# Notebook: a nanobody against an ArsR family regulator from Marinobacter

The target is an ArsR family transcriptional regulator from unclassified Marinobacter; the sequence used here may be one domain of it. The binder is a nanobody. Both are numbered sequentially along the chain shown.

Target: MKKEAPAATAKRLRKYITPRHRRLIVALLIGPLPRETADRVAGASNSPHYIRDLRDKFHLNIYTERVERIDRDGHSTRPGIYHLQADSRELAELLISSALPDWPTPDDDTRG

Starting binder: EVQLVESGGGLVQAGGSLRLSCVASGIISNGDLMAWYRQPPGNERDWVATIWYDRTGYADSVKGRFTVSRDNAKNTLYLQMNSLEPEDTATYYCWDDNRKIWGQGTLVTVSS

Here is the predicted structure of the unmutated complex.
């Protein structure tokens, strides 16, 4: 399927990037991102919502690795580890780039 | 009010090295997400490198050649640039994500 070039996609979508989205994209570009770290990066306990945005609205290919472990209450859990896929690195870098002199403000950070 | 001042730019031959500094007028800590961006002539400001806690991340175009680091005792962020290429020619900007401030920029020109 023919897709829009990453630069054109980023130019169209960059204005919708919030500070929380930017921090998450940067964290994903750094390396694998455990769910707990993603919550801290987003500044909220609902980082899966922002990851869904990155996938659905910003077209980033993000794989969730599930790792089984036991929490401190003895329950089995499978916390996610997010991996930005190599084919999305160019778009991710372009989405966090900015035009001088303005940087996007947090004006469209929403509650839902 | 905290300000960021970059220095260390200049003219260098391809294959050469430069070290950029970004001095903050206030205290920076490991929790501050600090980054380098660059703006090639006539282009948008592109992400180059980020440091946050003990994690670093790099744009694919500079990985293996550039190293970001910081010295919190000196309130200084560094970018060591090795194996410079003409495509690295740009104004380099320091970014503090917690404070949402840019530095003034320092020009790097790489000649063939």
């Amino acid at each position: 399927m023919k897709k829009e070039a990453p630069a054109a996609t980023a130019k169209r979508l960059r204005k919708y990037i919030t500070p929380r989205h930017r921090r998450l994209i940067v964290a994903l570009l750094i390396g694998p991102l455990p769910r707990e770290t993603a919550d801290r990066v987003a500044g909220a306990s609902n980082s899966p919502h922002y990851i869904r945005d990155l996938r659905d609205k910003f077209h980033l290919n993000i794989y969730t690795e599930r790792v089984e472990r036991i929490d401190r209450d003895g329950h089995s859990t499978r916390p996610g580890i997010y991996h930005l896929q190599a084919d999305s690195r160019e778009l991710a870098e372009l989405l966090i780039s900015s035009a001088l002199p303005d940087w996007p403000t947090p004006d469209d950070d929403t509650r839902g | 009010e905290v300000q960021l001042v970059e220095s260390g730019g200049g003219l260098v031959q391809a294959g050469g090295s430069l070290r950029l500094s970004c001095v903050a007028s206030g205290i920076i800590s490991n929790g501050d997400l600090m980054a380098w961006y660059r703006q090639p002539p006539g282009n948008e400001r592109d992400w180059v490198a980020t440091i946050w806690y003990d994690r670093t991340g790099y744009a694919d175009s500079v990985k293996g050649r550039f190293t970001v680091s910081r010295d919190n005792a000196k309130n200084t962020l560094y970018l060591q640039m090795n194996s410079l290429e003409p495509e690295d020619t740009a104004t380099y900007y320091c970014w503090d994500d917690n404070r949402k401030i840019w530095g003034q920029g320092t020009l790097v020109t790489v000649s063939s």

Everything here is computed: the structures are models, and whether a mutation helps or hurts binding is a prediction that no experiment has confirmed.

The site combines helices and a loop. The helices offer the target's arginines R22, R23, R40 and R89, the acid E93, and a greasy strip that includes V26, L29, I30, V41 and I96. The loop runs L100, P101, D102, W103, P104. In the starting model, binder D97 in CDR3 forms a salt bridge with target R23, while binder K100 places a like charge near that same arginine. CDR2 lies along the greasy strip, with T50 on V26, W52 on V41 and R55 on I30. Framework residues Y37 and W102, with W95 of CDR3, pack against W103.

Each round mutates the current lead, and a variant replaces it only when it is predicted to bind better.

## 1. D97->Y

The mutation D97->Y, in CDR3, is strongly disfavored by the calculation, so the starting design stays the current lead. D97 makes a salt bridge with target R23. With Y97 the model settles on no trustworthy pose, so there are no new contacts to interpret. A likely reason is charge: tyrosine is neutral at this pH and cannot replace the acid's salt bridge to an arginine.

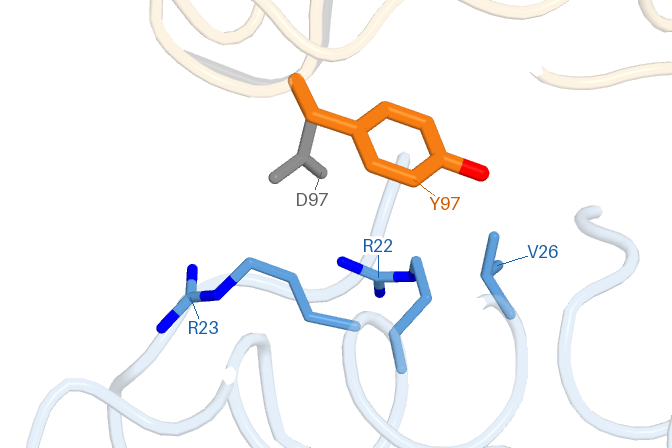
Close-up of D97->Y laid onto the earlier design's pose, with target R22, R23 and V26; the old side chain is gray, the new one orange and the target's residues blue. Each close-up shows one of several predicted models, with close polar atoms joined by dashes; a bond that most other predictions lack is treated as absent in the text.

## 2. K100->N

The mutation K100->N, also in CDR3, outperforms the current lead in silico and becomes the new one. K100 holds its positive charge close to target R23. N100 makes only slight contact with R22 and P101, but the surroundings fill in: Y37 and W102 now pack on L100, and R45 packs on W103. Relief of the repulsion between like charges probably contributes.

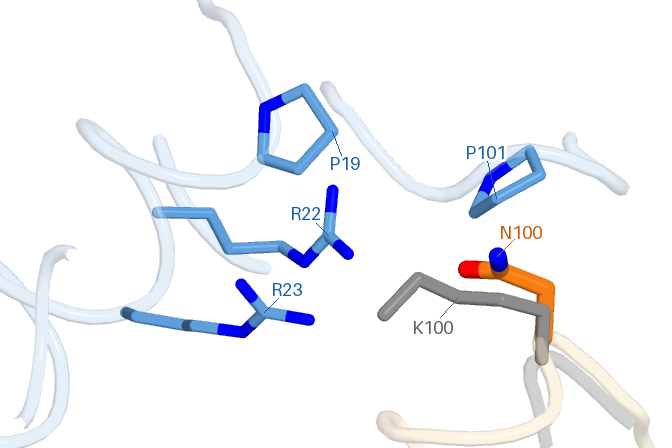
Close-up of K100->N with target P19, R22, R23 and P101.

## 3. L33->W, T50->L, R55->S

This round combines L33->W in CDR1 with T50->L and R55->S in CDR2. The trio is predicted to be harmful, and the current lead is unchanged. W33 spreads over target R23, V26 and V41, where L33 touches only V26. L50 keeps the packing on V26 that T50 had. S55 has little left of R55's packing on I30. More contact at position 33 evidently does not guarantee a better prediction. The three changes come together, so the loss cannot be assigned to any one of them.

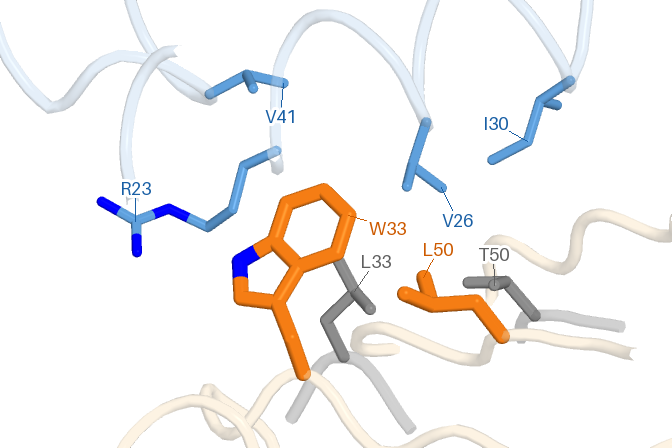
Close-up of L33->W and T50->L with target R23, V26, I30 and V41.

## 4. W52->Y, Y53->F, D97->E

Two CDR2 mutations, W52->Y and Y53->F, join D97->E in CDR3. Together they are favored by the calculation, and the triple mutant is the new current lead. Y52 still packs on target V41 but gives up W52's contact with T37. Position 53 has no steady target contact before or after. E97 keeps the negative charge, with a salt bridge to R22 and packing on R23, whereas D97 bridges both arginines. Nearby, L33 now packs on R23 and W95 on R22. Keeping an acid beside two arginines makes chemical sense, but the gain belongs to the set, not to E97 alone.

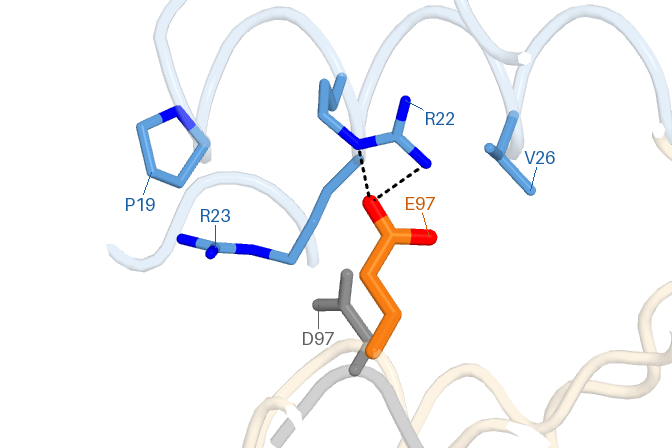
Close-up of D97->E with target P19, R22, R23 and V26.

## 5. N100->L

The mutation N100->L is predicted to be harmless: it ranks level with the current lead, which stays in place. N100 in CDR3 now hydrogen-bonds to target D102. L100 cannot do so and only grazes P19, while W95 loses its packing on R22. That these losses cost nothing suggests the hydrogen bond to D102 adds little to the predicted binding.

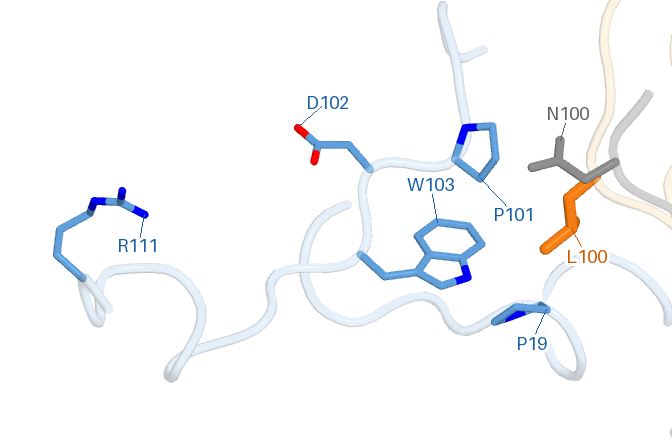
Close-up of N100->L with target P19, P101, D102, W103 and R111.

## 6. Y52->W, E97->A, N100->K

Here Y52->W in CDR2 is combined with E97->A and N100->K in CDR3. The combination underperforms badly in silico, and the current lead holds. Before the change, Y52 packs on target V41, E97 bridges R22 and packs on R23, and N100 hydrogen-bonds to D102. Afterward the model offers no pose worth trusting. Losing the acid while adding a positive charge near arginines is a plausible cause, though the round does not separate the three mutations.

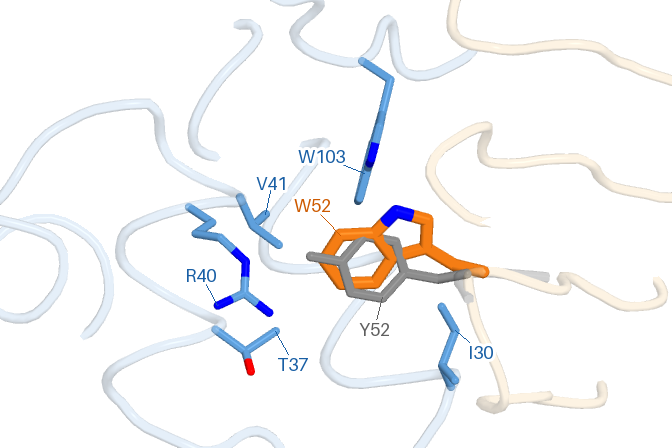
Close-up of Y52->W with target I30, T37, R40, V41 and W103.

## 7. E97->W

The mutation E97->W, on its own in CDR3, is predicted to be very harmful, and the current lead remains. E97 makes a salt bridge with target R22 and packs on R23. W97 yields no reliable pose. As with tyrosine in round 1, a large aromatic side chain brings no negative charge to offset the arginines, which probably matters more than its added surface.

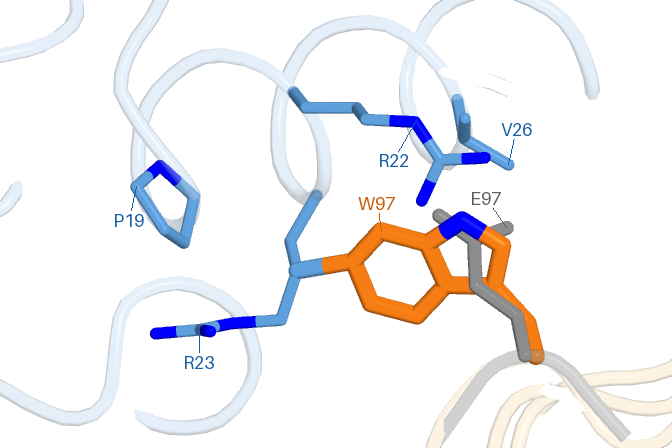
Close-up of E97->W with target P19, R22, R23 and V26.

## 8. E97->A, N98->K

Two neighbors in CDR3 change, E97->A and N98->K. The calculation disfavors the pair by a wide margin, so the current lead is kept. This time the pose can be read. A97 still packs on target R23, but the salt bridge to R22 is gone. K98 touches R23 as lightly as N98 did. Farther away, the backbone hydrogen bonds from W47 to S97 and from D60 to E93 disappear, and L33 moves its packing from R23 to V26. Swapping an acid for a neutral residue and adding a lysine both make the binder more positive beside arginines, a likely handicap, but the two effects are not separated.

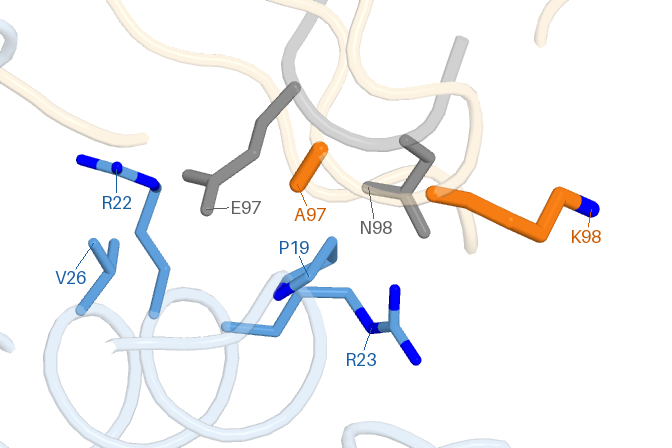
Close-up of E97->A and N98->K with target P19, R22, R23 and V26.

## 9. N100->R

The mutation N100->R, in CDR3, makes no real difference in the prediction, and the current lead stays. R100 gives up the hydrogen bond to target D102 and packs on P19 instead; W95 again loses R22. A positive charge at position 100 is therefore not always penalized. Here the modelled arginine lies against a proline, whereas K100 in the starting design sits close to R23, which may be the difference.

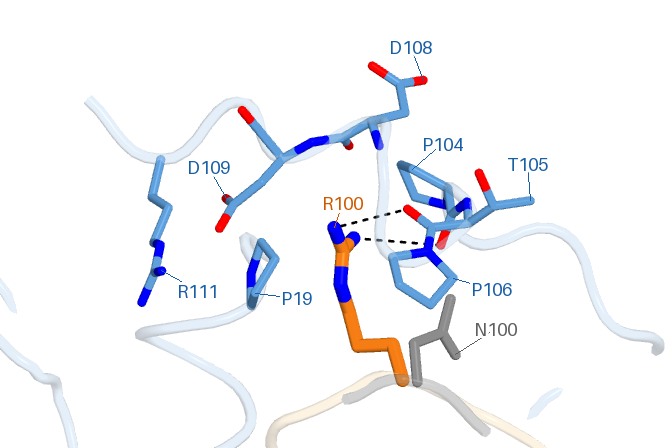
Close-up of N100->R with target P19, P104, T105, P106, D108, D109 and R111.

## 10. T50->V, R55->V

Both mutations, T50->V and R55->V, fall in CDR2. The double mutant ranks far below the current lead in silico and is not carried forward. T50 packs on target V26 and I30; V50 keeps only I30. R55 packs on I30 and its side chain hydrogen-bonds to the backbone of P32; V55 keeps the packing but, being nonpolar, cannot make that bond. The whole pose shifts as well: W47 leaves L29 and E93 for W103, and Y52 moves onto V26 and A27. The shift could account for the loss, but which valine prompts it is unknown.

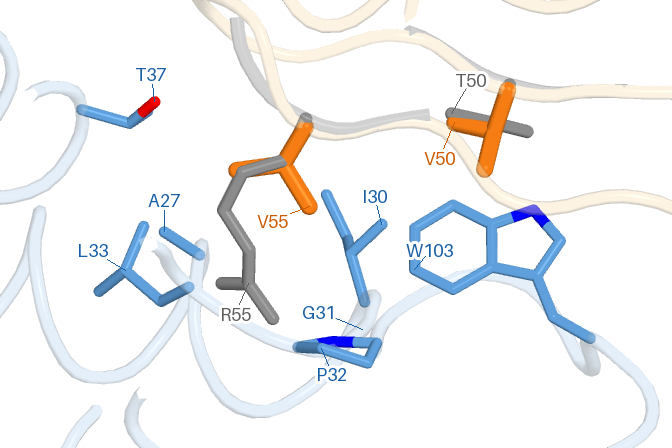
Close-up of R55->V and T50->V, with the old binder laid onto the new pose and target A27, I30, G31, P32, L33, T37 and W103.

## 11. R55->Y, N100->L

R55->Y in CDR2 is paired with N100->L in CDR3. The pair is predicted to be harmless, about equal to the current lead, which does not change. Y55 only brushes target I30 and loses R55's hydrogen bond to the backbone of P32. L100 packs on P19 in place of N100's bond to D102, and W95 loses R22. L100 alone was also neutral, so R55's contacts appear to be dispensable too.

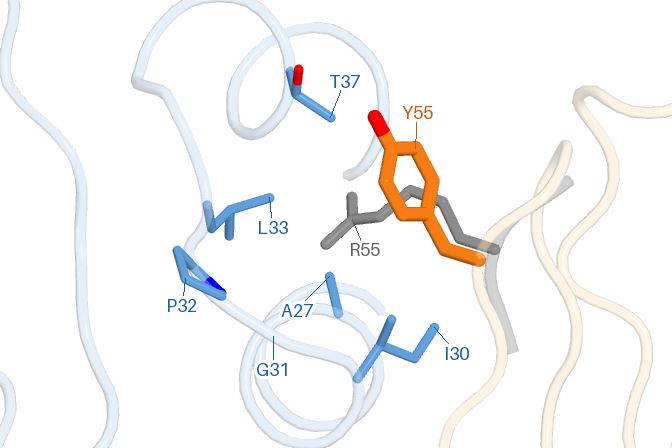
Close-up of R55->Y with target A27, I30, G31, P32, L33 and T37.

## 12. T56->S, E97->F, N98->S

T56->S in CDR2 comes with E97->F and N98->S in CDR3. The triple mutant is strongly disfavored by the calculation, leaving the current lead as it was. T56 makes slight contact with target I30 and N98 with R23, while E97 has the salt bridge to R22 and packs on R23. The variant gives no dependable pose. Loss of the acid is the likeliest cause, since phenylalanine is uncharged, but the mutations arrive together.

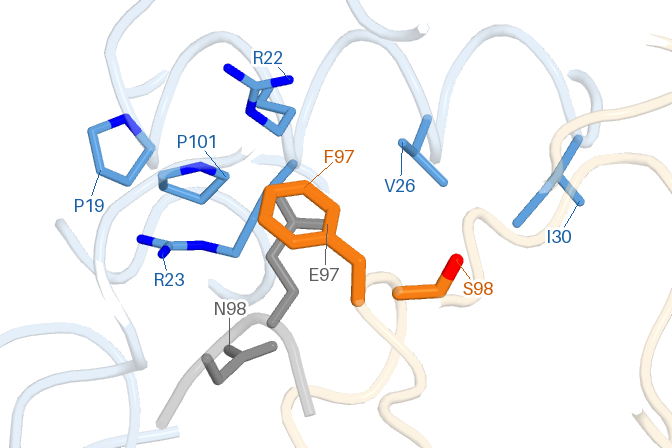
Close-up of E97->F and N98->S with target P19, R22, R23, V26, I30 and P101.

## 13. R55->S, Y58->F

Two CDR2 mutations, R55->S and Y58->F, are made together. The pair is predicted to be helpful and becomes the current lead. S55 gives up R55's packing on target I30 and its hydrogen bond to the backbone of P32, keeping only a light touch on I30. F58 loses tyrosine's hydroxyl but keeps the backbone hydrogen bond to R89. The listed contacts shrink while the prediction improves, so they do not explain the gain, nor do they show which mutation supplies it.

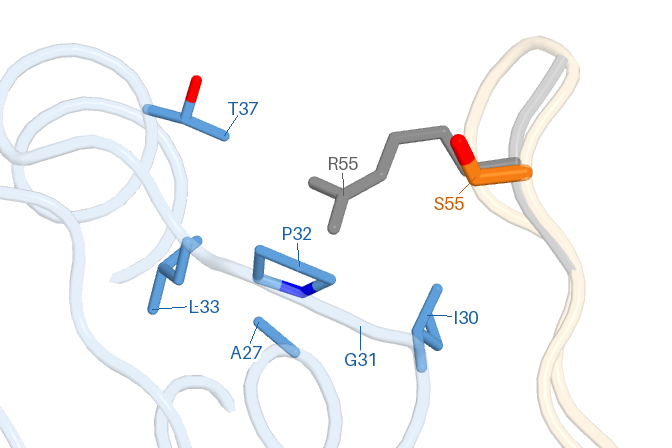
Close-up of R55->S with target A27, I30, G31, P32, L33 and T37.

## 14. T56->S

The mutation T56->S, in CDR2, leaves the prediction about where it was, and the current lead stands. T56 and S56 both make only marginal contact with target I30. Removing one methyl group from a side chain at the edge of the interface would be expected to matter little.

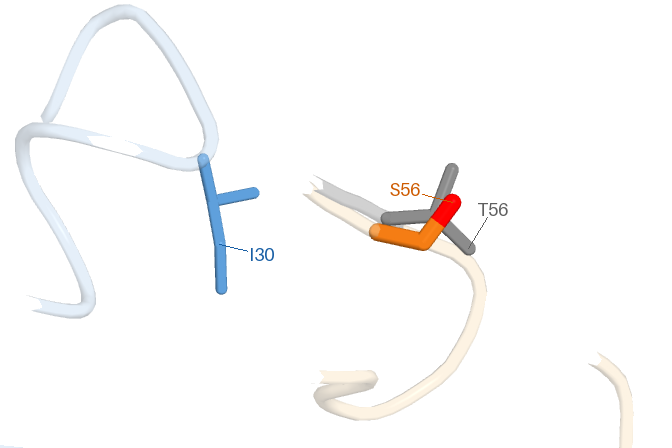
Close-up of T56->S with target I30.

## 15. T56->V

The mutation T56->V, at the same CDR2 position, is also predicted to be harmless, with no change of lead. V56 is similar in size to threonine but lacks its hydroxyl, and its contact with target I30 remains slight. Polar or greasy, a small side chain here seems to be of little consequence.

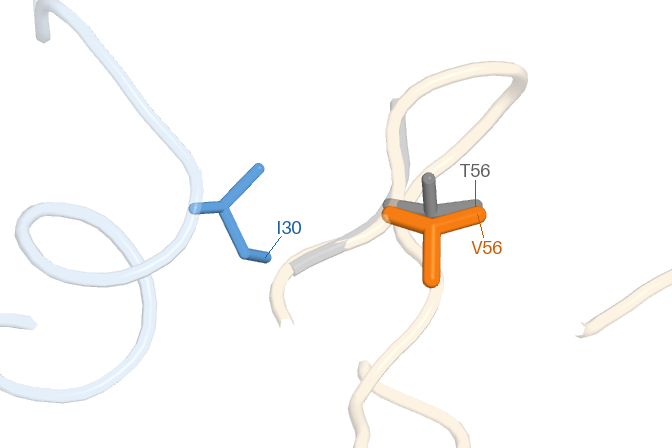
Close-up of T56->V with target I30.

## 16. E97->S, N98->K

E97->S and N98->K sit side by side in CDR3. The pair underperforms severely in silico, and the current lead is retained. E97 has its salt bridge to target R22 and its packing on R23; N98 hardly contacts R23. The variant has no pose that can be relied on. Serine is polar but uncharged, so polarity alone probably does not replace the acid, though K98 may share the blame.

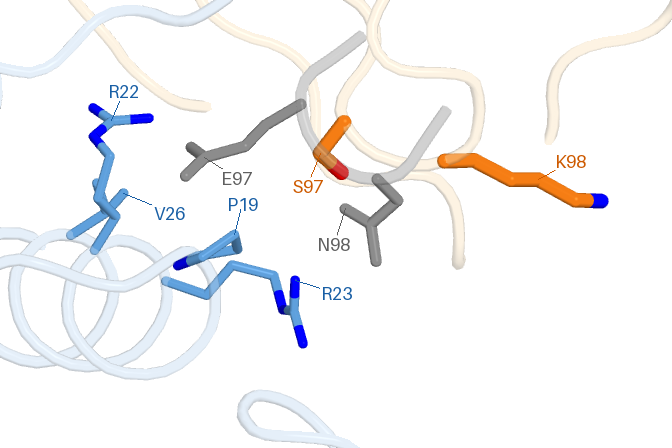
Close-up of E97->S and N98->K laid onto the earlier design's pose, with target P19, R22, R23 and V26.

## 17. L33->Y, T50->I, Y52->V

L33->Y in CDR1 joins T50->I and Y52->V in CDR2. The trio is predicted to be very harmful, and the current lead is unchanged. Y33 adds target V26 to L33's packing on R23, and I50 keeps T50's contacts with V26 and I30. V52, however, loses Y52's packing on V41 and only skims I30. Elsewhere, Y37 loses its hydrogen bond to R22, R45 its packing on L100, and Y93 its packing on P104. Valine's smaller, nonaromatic side chain may be part of the problem, but the round does not isolate it.

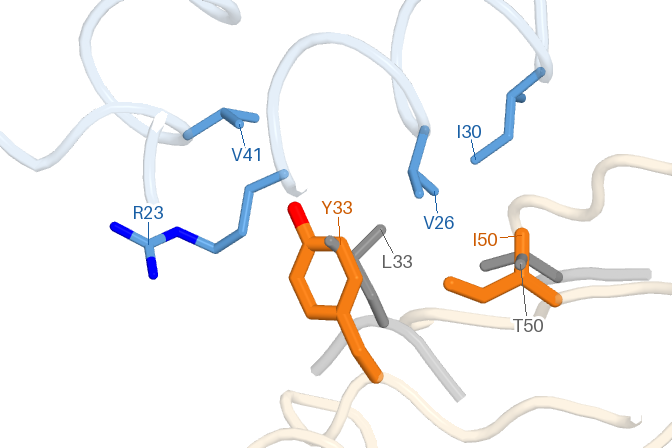
Close-up of L33->Y and T50->I with target R23, V26, I30 and V41.

## 18. L33->T, S55->L, F58->W

L33->T in CDR1 is combined with S55->L and F58->W in CDR2. The calculation disfavors the set heavily, so the current lead persists. T33 has no steady target contact, where L33 packs on R23. L55 gains packing on I30. W58 barely reaches R89 and loses the backbone hydrogen bond F58 makes there. T50 also lets go of I30, and E97 stops packing on R23. The greasy contact gained at 55 does not make up for the rest, though the individual costs stay unknown.

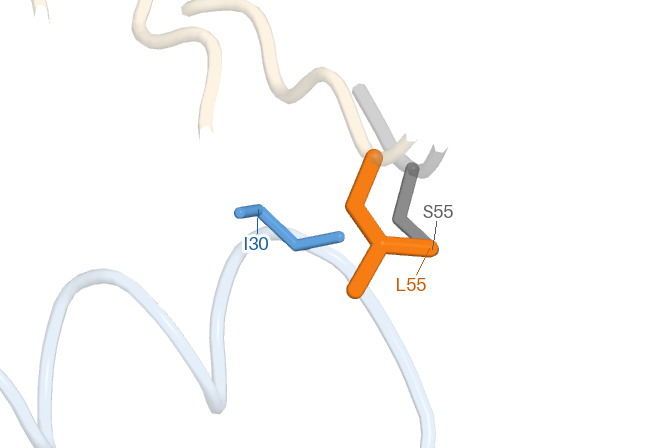
Close-up of S55->L with target I30.

## 19. G57->V, E97->R

G57->V in CDR2 is paired with E97->R in CDR3. The double mutant is predicted to be far worse, and the current lead remains in place. G57 only brushes target I30, while E97 bridges R22 and packs on R23. No credible pose emerges for the variant. Reversing the charge at 97 puts an arginine where the target already has two, so repulsion is a reasonable inference; any effect of V57 is hidden.

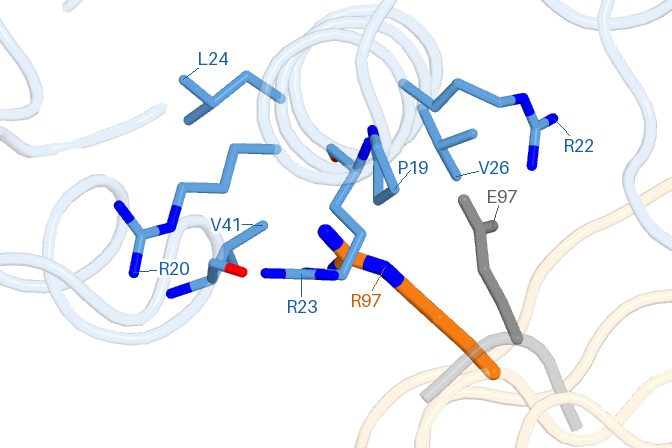
Close-up of E97->R laid onto the earlier design's pose, with target P19, R20, R22, R23, L24, V26 and V41.

## The final design

The overall best is the lead set in round 13. It differs from the start by W52->Y, Y53->F, R55->S, Y58->F, D97->E and K100->N, and is predicted to bind far better than the starting design, in a pose modelled with confidence.

Final binder: EVQLVESGGGLVQAGGSLRLSCVASGIISNGDLMAWYRQPPGNERDWVATIYFDSTGFADSVKGRFTVSRDNAKNTLYLQMNSLEPEDTATYYCWDENRNIWGQGTLVTVSS

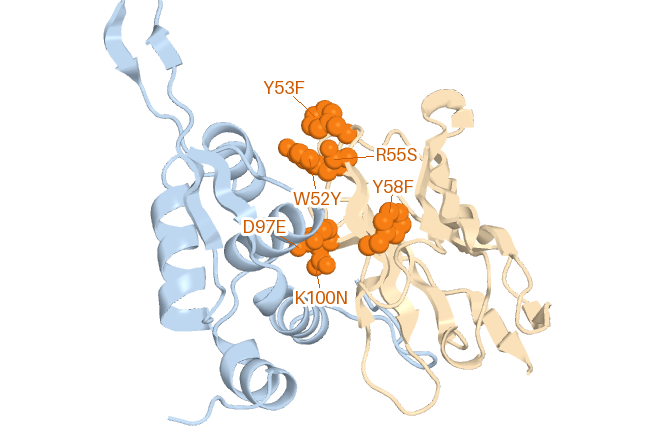
The whole final complex, with the target in pale blue, the binder in pale orange and the side chains that differ from the start as orange spheres.

## What this target wants from a binder

The clearest preference is for an acid at binder position 97, facing target R22 and R23. Aspartate and glutamate both appear in leads. Tyrosine and tryptophan, tested alone, are predicted to be far worse, and alanine, serine, phenylalanine and arginine all fail in combinations. Whether glutamate beats aspartate is not isolated.

At position 100, the predictions favor avoiding a lysine close to R23. Asparagine, leucine and arginine rank about equally there, so its hydrogen bond to D102 looks optional.

In CDR2, an aromatic residue at 52 suits V41, and both tryptophan and tyrosine occur in leads; valine appears only in a losing trio. Position 55 does not need a large side chain: serine is in the final design, while valine and leucine appear only in losing sets. Position 56 tolerates small changes. At 58, phenylalanine keeps the backbone bond to R89, which tryptophan loses in a failed combination. Replacements for L33 and T50 appear only in losing combinations, so keeping both is the cautious choice, not a proven need.

The framework supplies much of the rest. Y37, Q39, R45, Y93 and W102, with W95 of CDR3, surround the loop from L100 to P104, mostly W103. W47 covers L29, E93 and I96, and D60 forms a salt bridge with R89. None of these was mutated, so their importance is inferred from modelled contacts alone. Overall, the predictions favor a negative charge for the arginine pair, aromatic surface for the tryptophan loop, and caution about adding grease or positive charge simply to gain contact.